# Fitting a nanobody to a helix-turn-helix protein

A surface that mixes greasy and polar groups poses a double problem: a binder must cover the hydrocarbon while replacing the hydrogen bonds that polar atoms lose with their water. This nanobody met such a surface on an HTH cro/C1-type domain-containing protein from Flavobacterium. All structures and outcomes here were computed, with no affinity measurements behind them.

Target sequence: MKNYIGLNIKYLCDKNFLSQREFGAIFNITQAVVNAYIKGKSNPQIDTIQKICTHFELMIDDFINKDLNAAQYTQKEVPAQKQHVSATNEQNTPYNHEKDALIAALRETIDTQRELIATLRSRLDNTQTKAS

Starting nanobody: EVQLQESGGGLVQAGGSLRLSCAASGSLFNVYRVGWYRQAPGKQREVVAVISADGTIRYVDSVKGRFTISRDNAKNTVYLQMNSLKPEDTAVYYCNVIPKTYGGRREWGKGTLVTVSS

Folding the sequences together gives this model.
């Protein structure tokens, strides 16, 4: 079964201006091991895959199964709800509490769209379709 | 362990300039590289400029010719001089390093907000 791990490691290095040695330093692996991953000679262990995906904020399924270079071309940014940190978090005194509320509100907006769509579909078929 | 604190952000008119600073705590930058990153509203964090261990400097294409990364090892500080600012440069800017002697997870600080108005 084909995977995209090697291609995606190369993509992450290129996108982040990381040499193979610098990439390896983040994850405590040698440049030679990184090169082997990129060339498809071997695959990282599950633990290493988890560390890579955590560090670069990637879904593990995407890192393994999708060509991130091609997928990122069609998805220029992460959906707004993840990155809607609000420019105001530097302006707000109760930053931690408001950030929790903002994250919950963004998640609720996404889930509300899904829940409203699912609820309306289970009752009436797709009356609440948000394009944005 | 190196702790980093970004500063120098603010509101600036398009075409203006800002100089960001990244102060490191503890010992000198004994690192594989130093970098500036940014995260605009609704977008993923992206690399802006880096200085590698050998002193090689790279910039993302959208800032070449306008931004200059530098470091002052005596002050344990990394700088990002931003000239000819555009509204699309609006973002929270972060610095980060890859240390040579320890591989612990790098953590993002609070960053410094840069807002460029037209």
């Amino acid at each position: 079964m084909k995977n995209y791990i090697g291609l995606n490691i190369k993509y992450l290095c290129d996108k982040n201006f990381l040499s193979q040695r610098e990439f390896g330093a983040i994850f405590n692996i040698t440049q030679a091991v990184v090169n082997a991953y990129i060339k498809g000679k071997s695959n990282p262990q599950i633990d290493t895959i988890q560390k890579i995906c955590t560090h670069f904020e990637l879904m593990i399924d995407d890192f393994i199964n999708k060509d991130l270079n091609a997928a990122q071309y069609t998805q220029k940014e992460v959906p707004a709800q993840k990155q809607h940190v609000s420019a105001t978090n530097e302006q707000n005194t109760p930053y931690n509490h408001e950030k929790d509320a903002l994250i919950a509100a963004l998640r609720e907006t996404i889930d509300t769209q899904r829940e409203l769509i699912a609820t309306l579909r289970s009752r009436l078929d797709n009356t609440q379709t948000k394009a944005s | 362990e190196v702790q980093l604190q970004e500063s120098g952000g603010g509101l600036v008119q398009a075409g203006g300039s800002l100089r960001l600073s990244c102060a490191a705590s503890g010992s000198l930058f004994n690192v594989y590289r130093v970098g500036w990153y940014r995260q605009a509203p609704g977008k993923q964090r992206e690399v802006v400029a880096v200085i590698s261990a050998d002193g090689t400097i790279r910039y993302v294409d959208s800032v070449k010719g306008r931004f200059t990364i530098s470091r002052d090892n005596a002050k344990n500080t990394v700088y990002l001089q931003m000239n000819s600012l555009k509204p699309e440069d609006t973002a929270v800017y972060y610095c980060n390093v890859i240390p040579k002697t320890y591989g612990g997870r790098r953590e993002w600080g609070k960053g410094t907000l840069v807002t460029v108005s037209s």

Residues are numbered sequentially along each chain, without an antibody numbering scheme.

At the start, the binder's Val47, Val50, Arg58 and Val60 surrounded the target's Phe17. Binder residues Tyr32 and Ile98 rested on target Ala25 and Ile26, respectively, while binder Ser52 and Arg106 hydrogen-bonded to target Glu22 and His55. Each step altered the best design so far, called the reference, and was compared with it.

## A53S

A53S counted as neutral for predicted binding, and the reference stood. The binder's Ala53, in CDR2, had no lasting target contact, and serine only grazed the target's Glu22. The binder settled differently and its neighboring Ser52 lost a hydrogen bond to that glutamate, so the added hydroxyl brought no evident benefit.

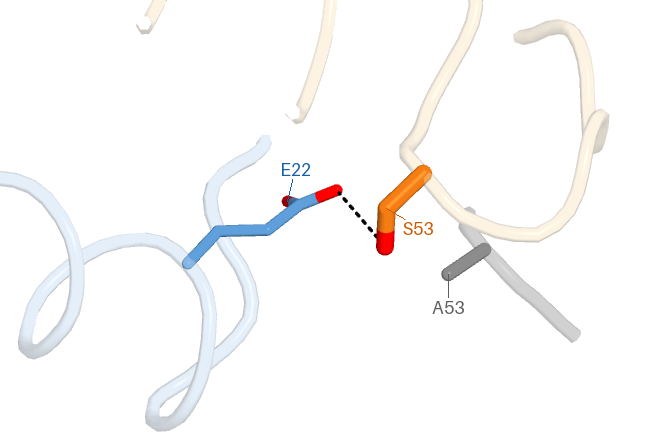
A53S beside target Glu22, with the old side chain gray, the new one orange and the target's residues blue. Here and below, any dashes link polar atoms that lie close in one sampled model; the text goes by what most predictions agree on, which may be fewer bonds.

## A53H

With A53H in place, predicted binding stayed level, and the substitution was dropped. Unlike alanine, histidine lay against the target's Glu22 and hydrogen-bonded to it through both side chain and backbone. Those bonds may only have repaid the cost of stripping water from a carboxylate.

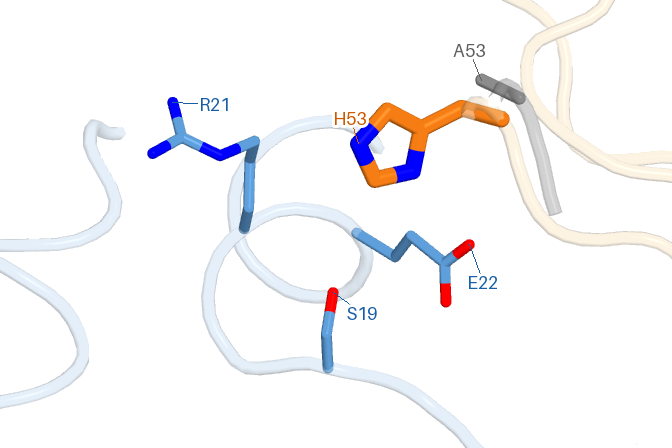
A53H near target Ser19, Arg21 and Glu22, with the old binder overlaid on the new pose.

## Y32F/Y102D

Given Y32F/Y102D, the binder was expected to bind better, and it became the reference. In CDR1, Tyr32 had touched only the target's Ala25, whereas Phe32 also reached Glu22 and Ile26. In CDR3, Asp102 lay against target Phe27, where tyrosine had made no steady contact. The adjacent Gly103 gained a backbone-to-backbone hydrogen bond with target Ile26. Broader ring packing and a reseated loop were both plausible causes, and neither substitution could take sole credit.

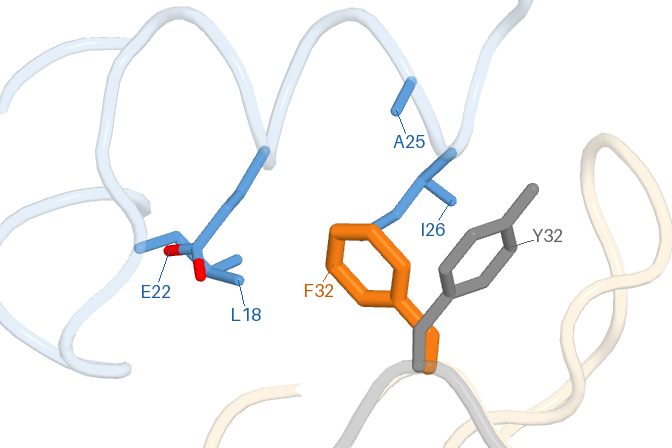
Y32F among target Leu18, Glu22, Ala25 and Ile26, with the old binder overlaid on the new pose.

## A53I

The A53I form gripped the target more tightly in the model and was carried forward. Isoleucine merely brushed the target's Glu22, hardly more than alanine had done, so direct contacts did not explain the gain. Its branched side chain may have steadied CDR2, although serine and histidine had been tried on an earlier reference.

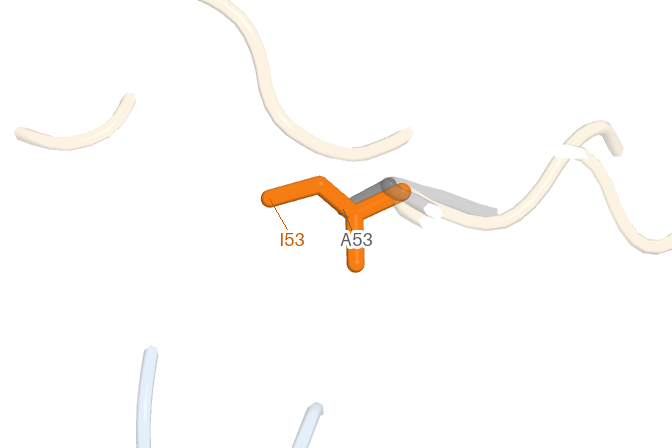
A53I, with the old binder overlaid on the new pose and no target residue near enough to draw.

## R33Q

R33Q was a predicted winner and joined the reference. Arg33 in CDR1 had hydrogen-bonded to the backbone of the target's Asn16 and Phe17 and leaned on Leu18. Glutamine kept the bonds but gave up the leucine contact. Elsewhere, binder Gln44 came against target Gln72, and binder Arg106 lost a bond to the backbone of target His55. A neutral amide probably supplied the same bonding without the cost of partly burying a charge.

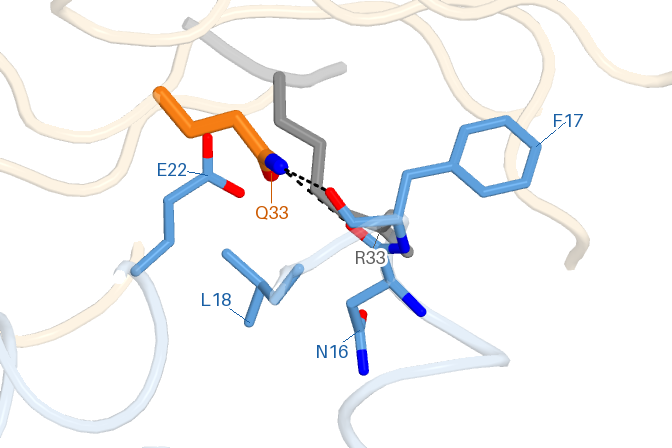
R33Q beside target Asn16, Phe17, Leu18 and Glu22.

## R106Y

With R106Y in place, predicted binding fell steeply, so arginine stayed. This CDR3 arginine had hydrogen-bonded to the target's Asn16 while lying against His55 and Phe56; tyrosine retained only the His55 contact. Binder Phe32 also slipped off target Ile26, and binder Ile98 off His55. A rigid ring apparently could not replace a long, flexible chain with hydrogen-bond donors at its tip.

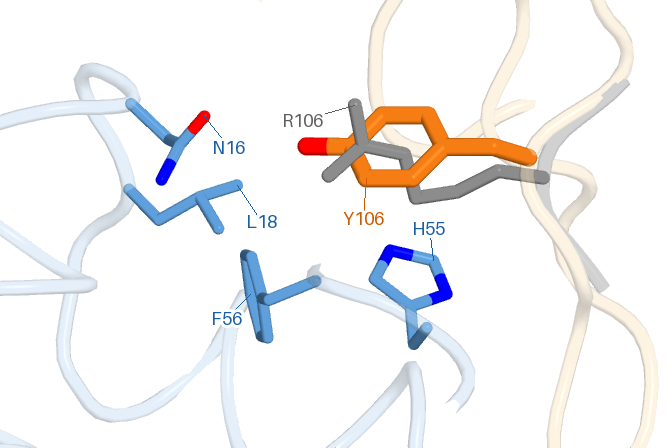
R106Y near target Asn16, Leu18, His55 and Phe56, with the old binder overlaid on the new pose.

## F32Y/Y59K

Given F32Y/Y59K, the binder was expected to bind no differently, and the pair was set aside. Tyr32 kept phenylalanine's packing on the target's Ala25 and Ile26 and added a hydrogen bond to the Ala25 backbone. In CDR2, Lys59 skimmed target Phe17, as tyrosine had. Binder Arg106 gained a bond to target His55. Either ring therefore seemed acceptable at position 32, unless the two substitutions offset each other.

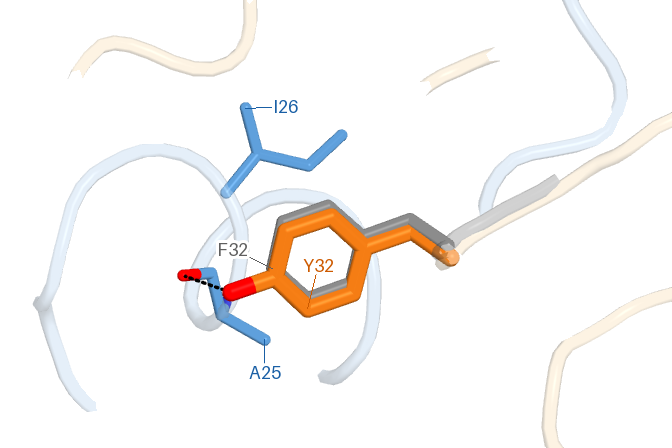
F32Y against target Ala25 and Ile26.

## R58K/T101F

The R58K/T101F form held the target less tightly in the model and was rejected. Arg58 in CDR2 had packed against the target's Phe17, hydrogen-bonded to its backbone and formed a salt bridge with Glu22. Lysine preserved only the packing, probably because it lacks arginine's broad fan of donors. In CDR3, Phe101 just reached target Ile26, where threonine had no steady contact, and Arg105 gained a salt bridge to target Glu57. The lost arginine bonds were the likelier cause, though neither substitution was tested alone.

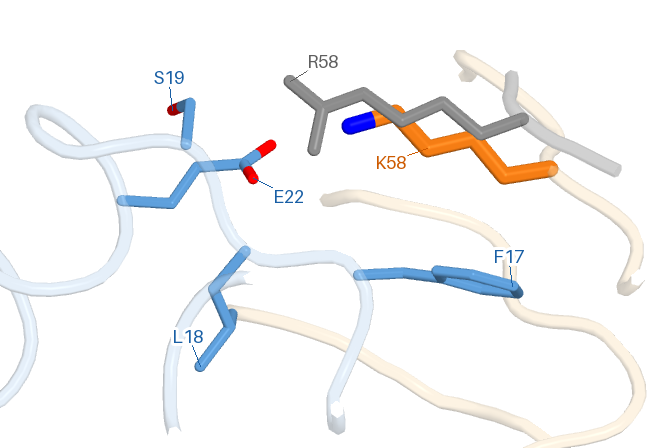
R58K beside target Phe17, Leu18, Ser19 and Glu22.

## D102G

D102G was neutral for predicted binding and was not kept. The binder's Asp102 no longer had a steady target contact in this reference, and glycine made none either. Binder Arg106 gained a hydrogen bond to target His55. The carboxylate thus appeared dispensable at this stage.

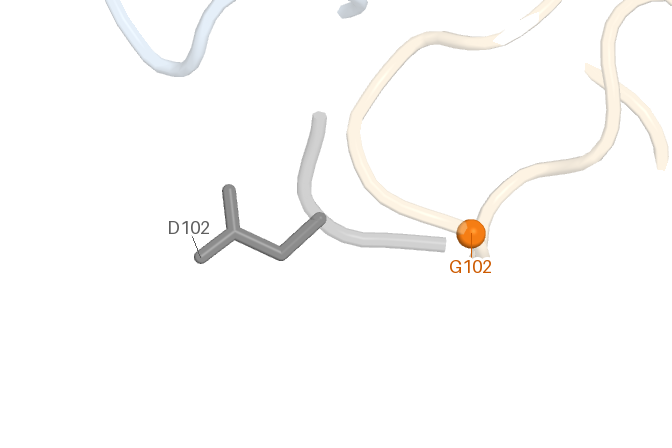
D102G, with the old binder overlaid on the new pose and no target residue near enough to draw.

## R105E

With R105E in place, predicted binding dropped, and the reference held. Both arginine and glutamate at this CDR3 position made only glancing contact with the target's Thr54 and His55, so packing did not account for the loss. Charge reversal might have, since the target's acidic Glu57 had been within reach of this position in the previous double substitution.

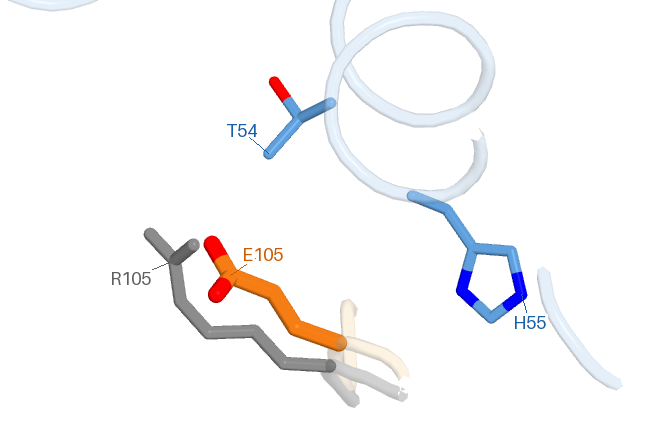
R105E near target Thr54 and His55, with the old binder overlaid on the new pose.

## V50P

Given V50P, the binder was expected to bind far worse, and valine was retained. Val50 of CDR2 had pressed against the target's Phe17. The proline variant yielded no reliable pose, so its contacts could not be read. Proline lacks a backbone NH and may have distorted the strand that supports the surface facing Phe17.

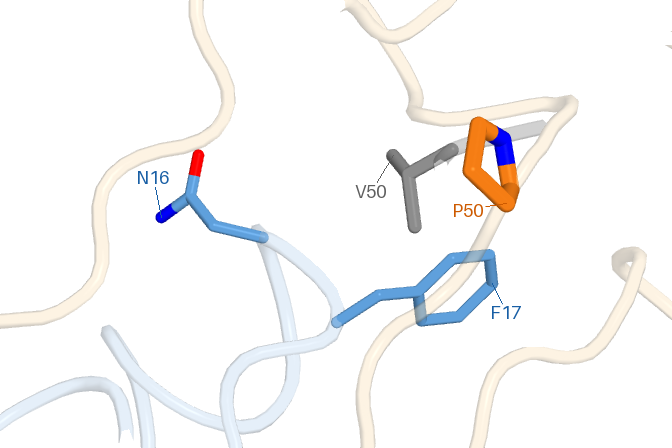
V50P near target Asn16 and Phe17, with the variant overlaid on the earlier design's pose.

## R105I

The R105I form gripped about as tightly in the model, leaving the reference unchanged. Isoleucine lost arginine's faint contact with the target's Thr54 but still grazed His55, to which binder Arg106 gained a hydrogen bond. Together with R105E, this suggested that position 105 could do without a positive charge but suffered from a negative one.

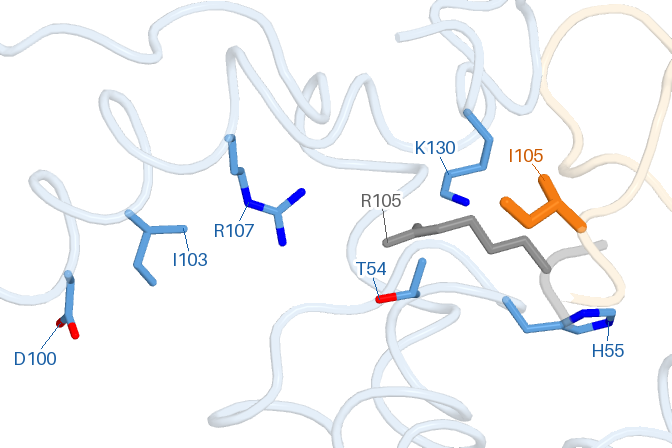
R105I with target residues including Thr54 and His55.

## I98L/R105Y

I98L/R105Y was a predicted loser by a wide margin and was discarded. Ile98 in CDR3 had spanned the target's Ile26 and His55, but leucine reached only Ile26. Tyr105 rested on target Thr54, which arginine had only skimmed, and the binder adopted a different pose altogether. Either the altered branching or the bulky ring could have unseated the loop.

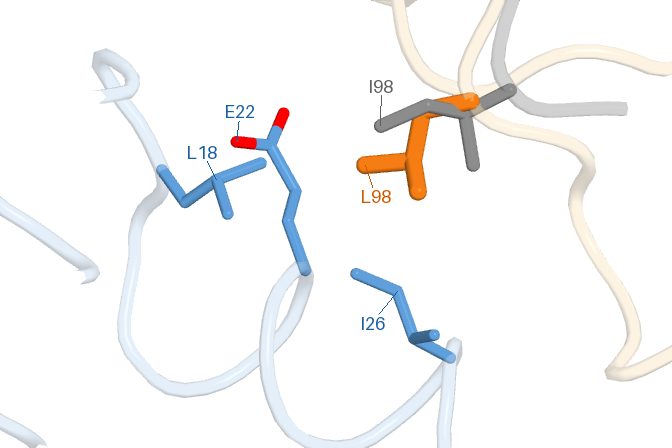
I98L near target Leu18, Glu22 and Ile26, with the old binder overlaid on the new pose.

## E107D

With E107D in place, predicted binding fell sharply, so glutamate remained. Neither acid at this CDR3 position touched the target steadily. Yet binder Tyr37 and Arg106 both lost hydrogen bonds to target Asn16, and binder Gln44 left target Gln72, while binder Val47 gained packing on Asn16. Shortening the side chain by one methylene may have disturbed the loop's internal support.

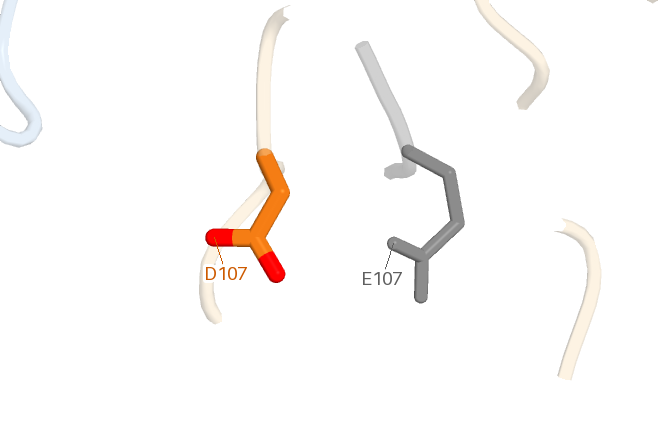
E107D, with the old binder overlaid on the new pose and no target residue near enough to draw.

## G104Q

Given G104Q, the binder was expected to bind much worse, and glycine was kept. The backbone of Gly104 in CDR3 had hydrogen-bonded to the target's His55; glutamine made no lasting contact. Binder Tyr37 lost its bond to target Asn16, and binder Ile98 moved from target His55 to Leu18. New links from binder Asp102 to target Lys51 and binder Trp108 to target Glu57 did not compensate. The loop probably needed a backbone geometry that glycine adopts most easily.

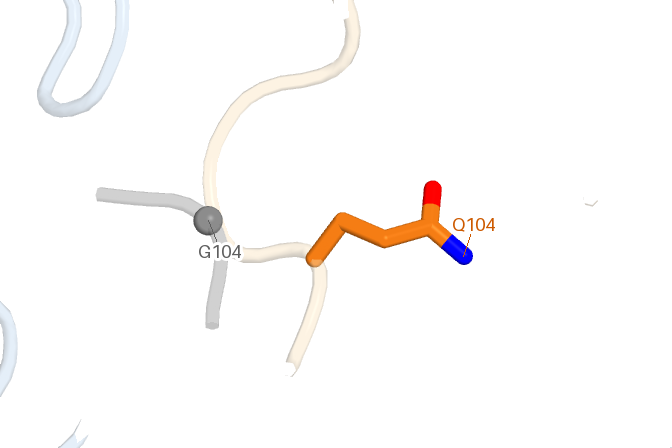
G104Q, with no target residue near enough to draw.

## P99L

The P99L form gripped more tightly in the model and became the reference. Neither proline nor leucine contacted the target steadily, but further along CDR3, Asp102 gained a salt bridge to target Lys51. The backbone of binder Gly103 also formed hydrogen bonds with the target's Ile26 backbone and His55. Removing proline's constraint plausibly let the loop settle against the target.

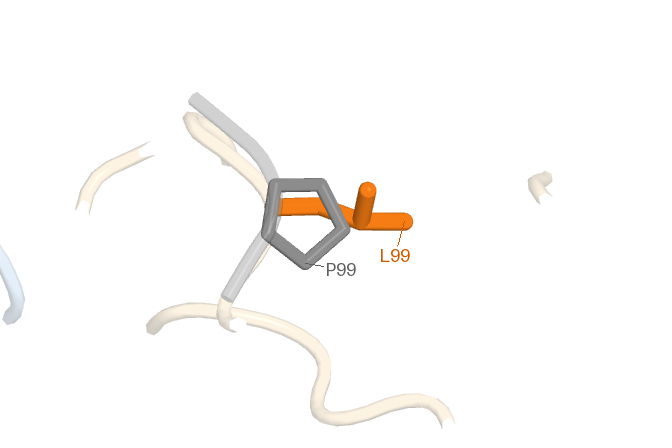
P99L, with the old binder overlaid on the new pose and no target residue near enough to draw.

## What this target wants from a binder

The best design carried Y32F/R33Q/A53I/P99L/Y102D. It was predicted to bind far better than the starting nanobody, with a confidently modelled interface.

Final nanobody: EVQLQESGGGLVQAGGSLRLSCAASGSLFNVFQVGWYRQAPGKQREVVAVISIDGTIRYVDSVKGRFTISRDNAKNTVYLQMNSLKPEDTAVYYCNVILKTDGGRREWGKGTLVTVSS

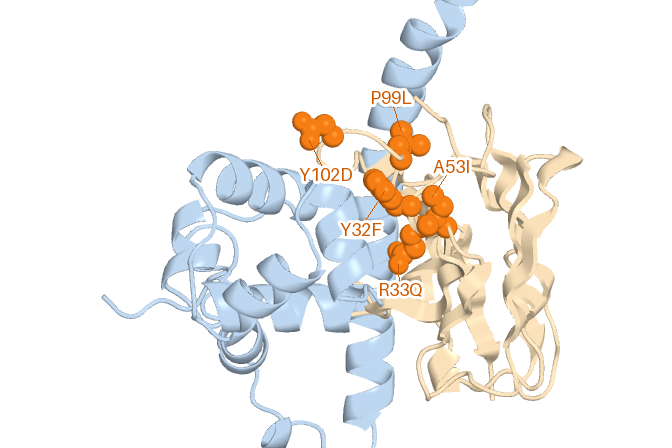
The final complex, with the target pale blue, the binder pale orange and the side chains that differ from the start as orange spheres.

The predictions favored enclosing the target's Phe17 with binder valines at 47, 50 and 60, plus an arginine at 58 that also paired with target Glu22. An aromatic ring at binder position 32 covered target Ala25 and Ile26, and isoleucine at 98 bridged target Ile26 and His55. Around target Asn16, the models favored hydrogen-bonding side chains: glutamine at 33 for the backbone, with Tyr37 and an arginine at 106 that also engaged target His55.

Loop shape appeared to matter as well. Binder glycines at 103 and 104 offered their backbones to target His55, while Ile53, Leu99 and Glu107 were preferred despite little or no direct contact.

The predictions argued against proline at binder position 50, glutamine at 104, glutamate at 105, tyrosine at 106 and aspartate at 107, and against the pairs R58K/T101F and I98L/R105Y. Extra hydrogen bonds alone were no assurance of a predicted gain, and even conservative substitutions needed testing.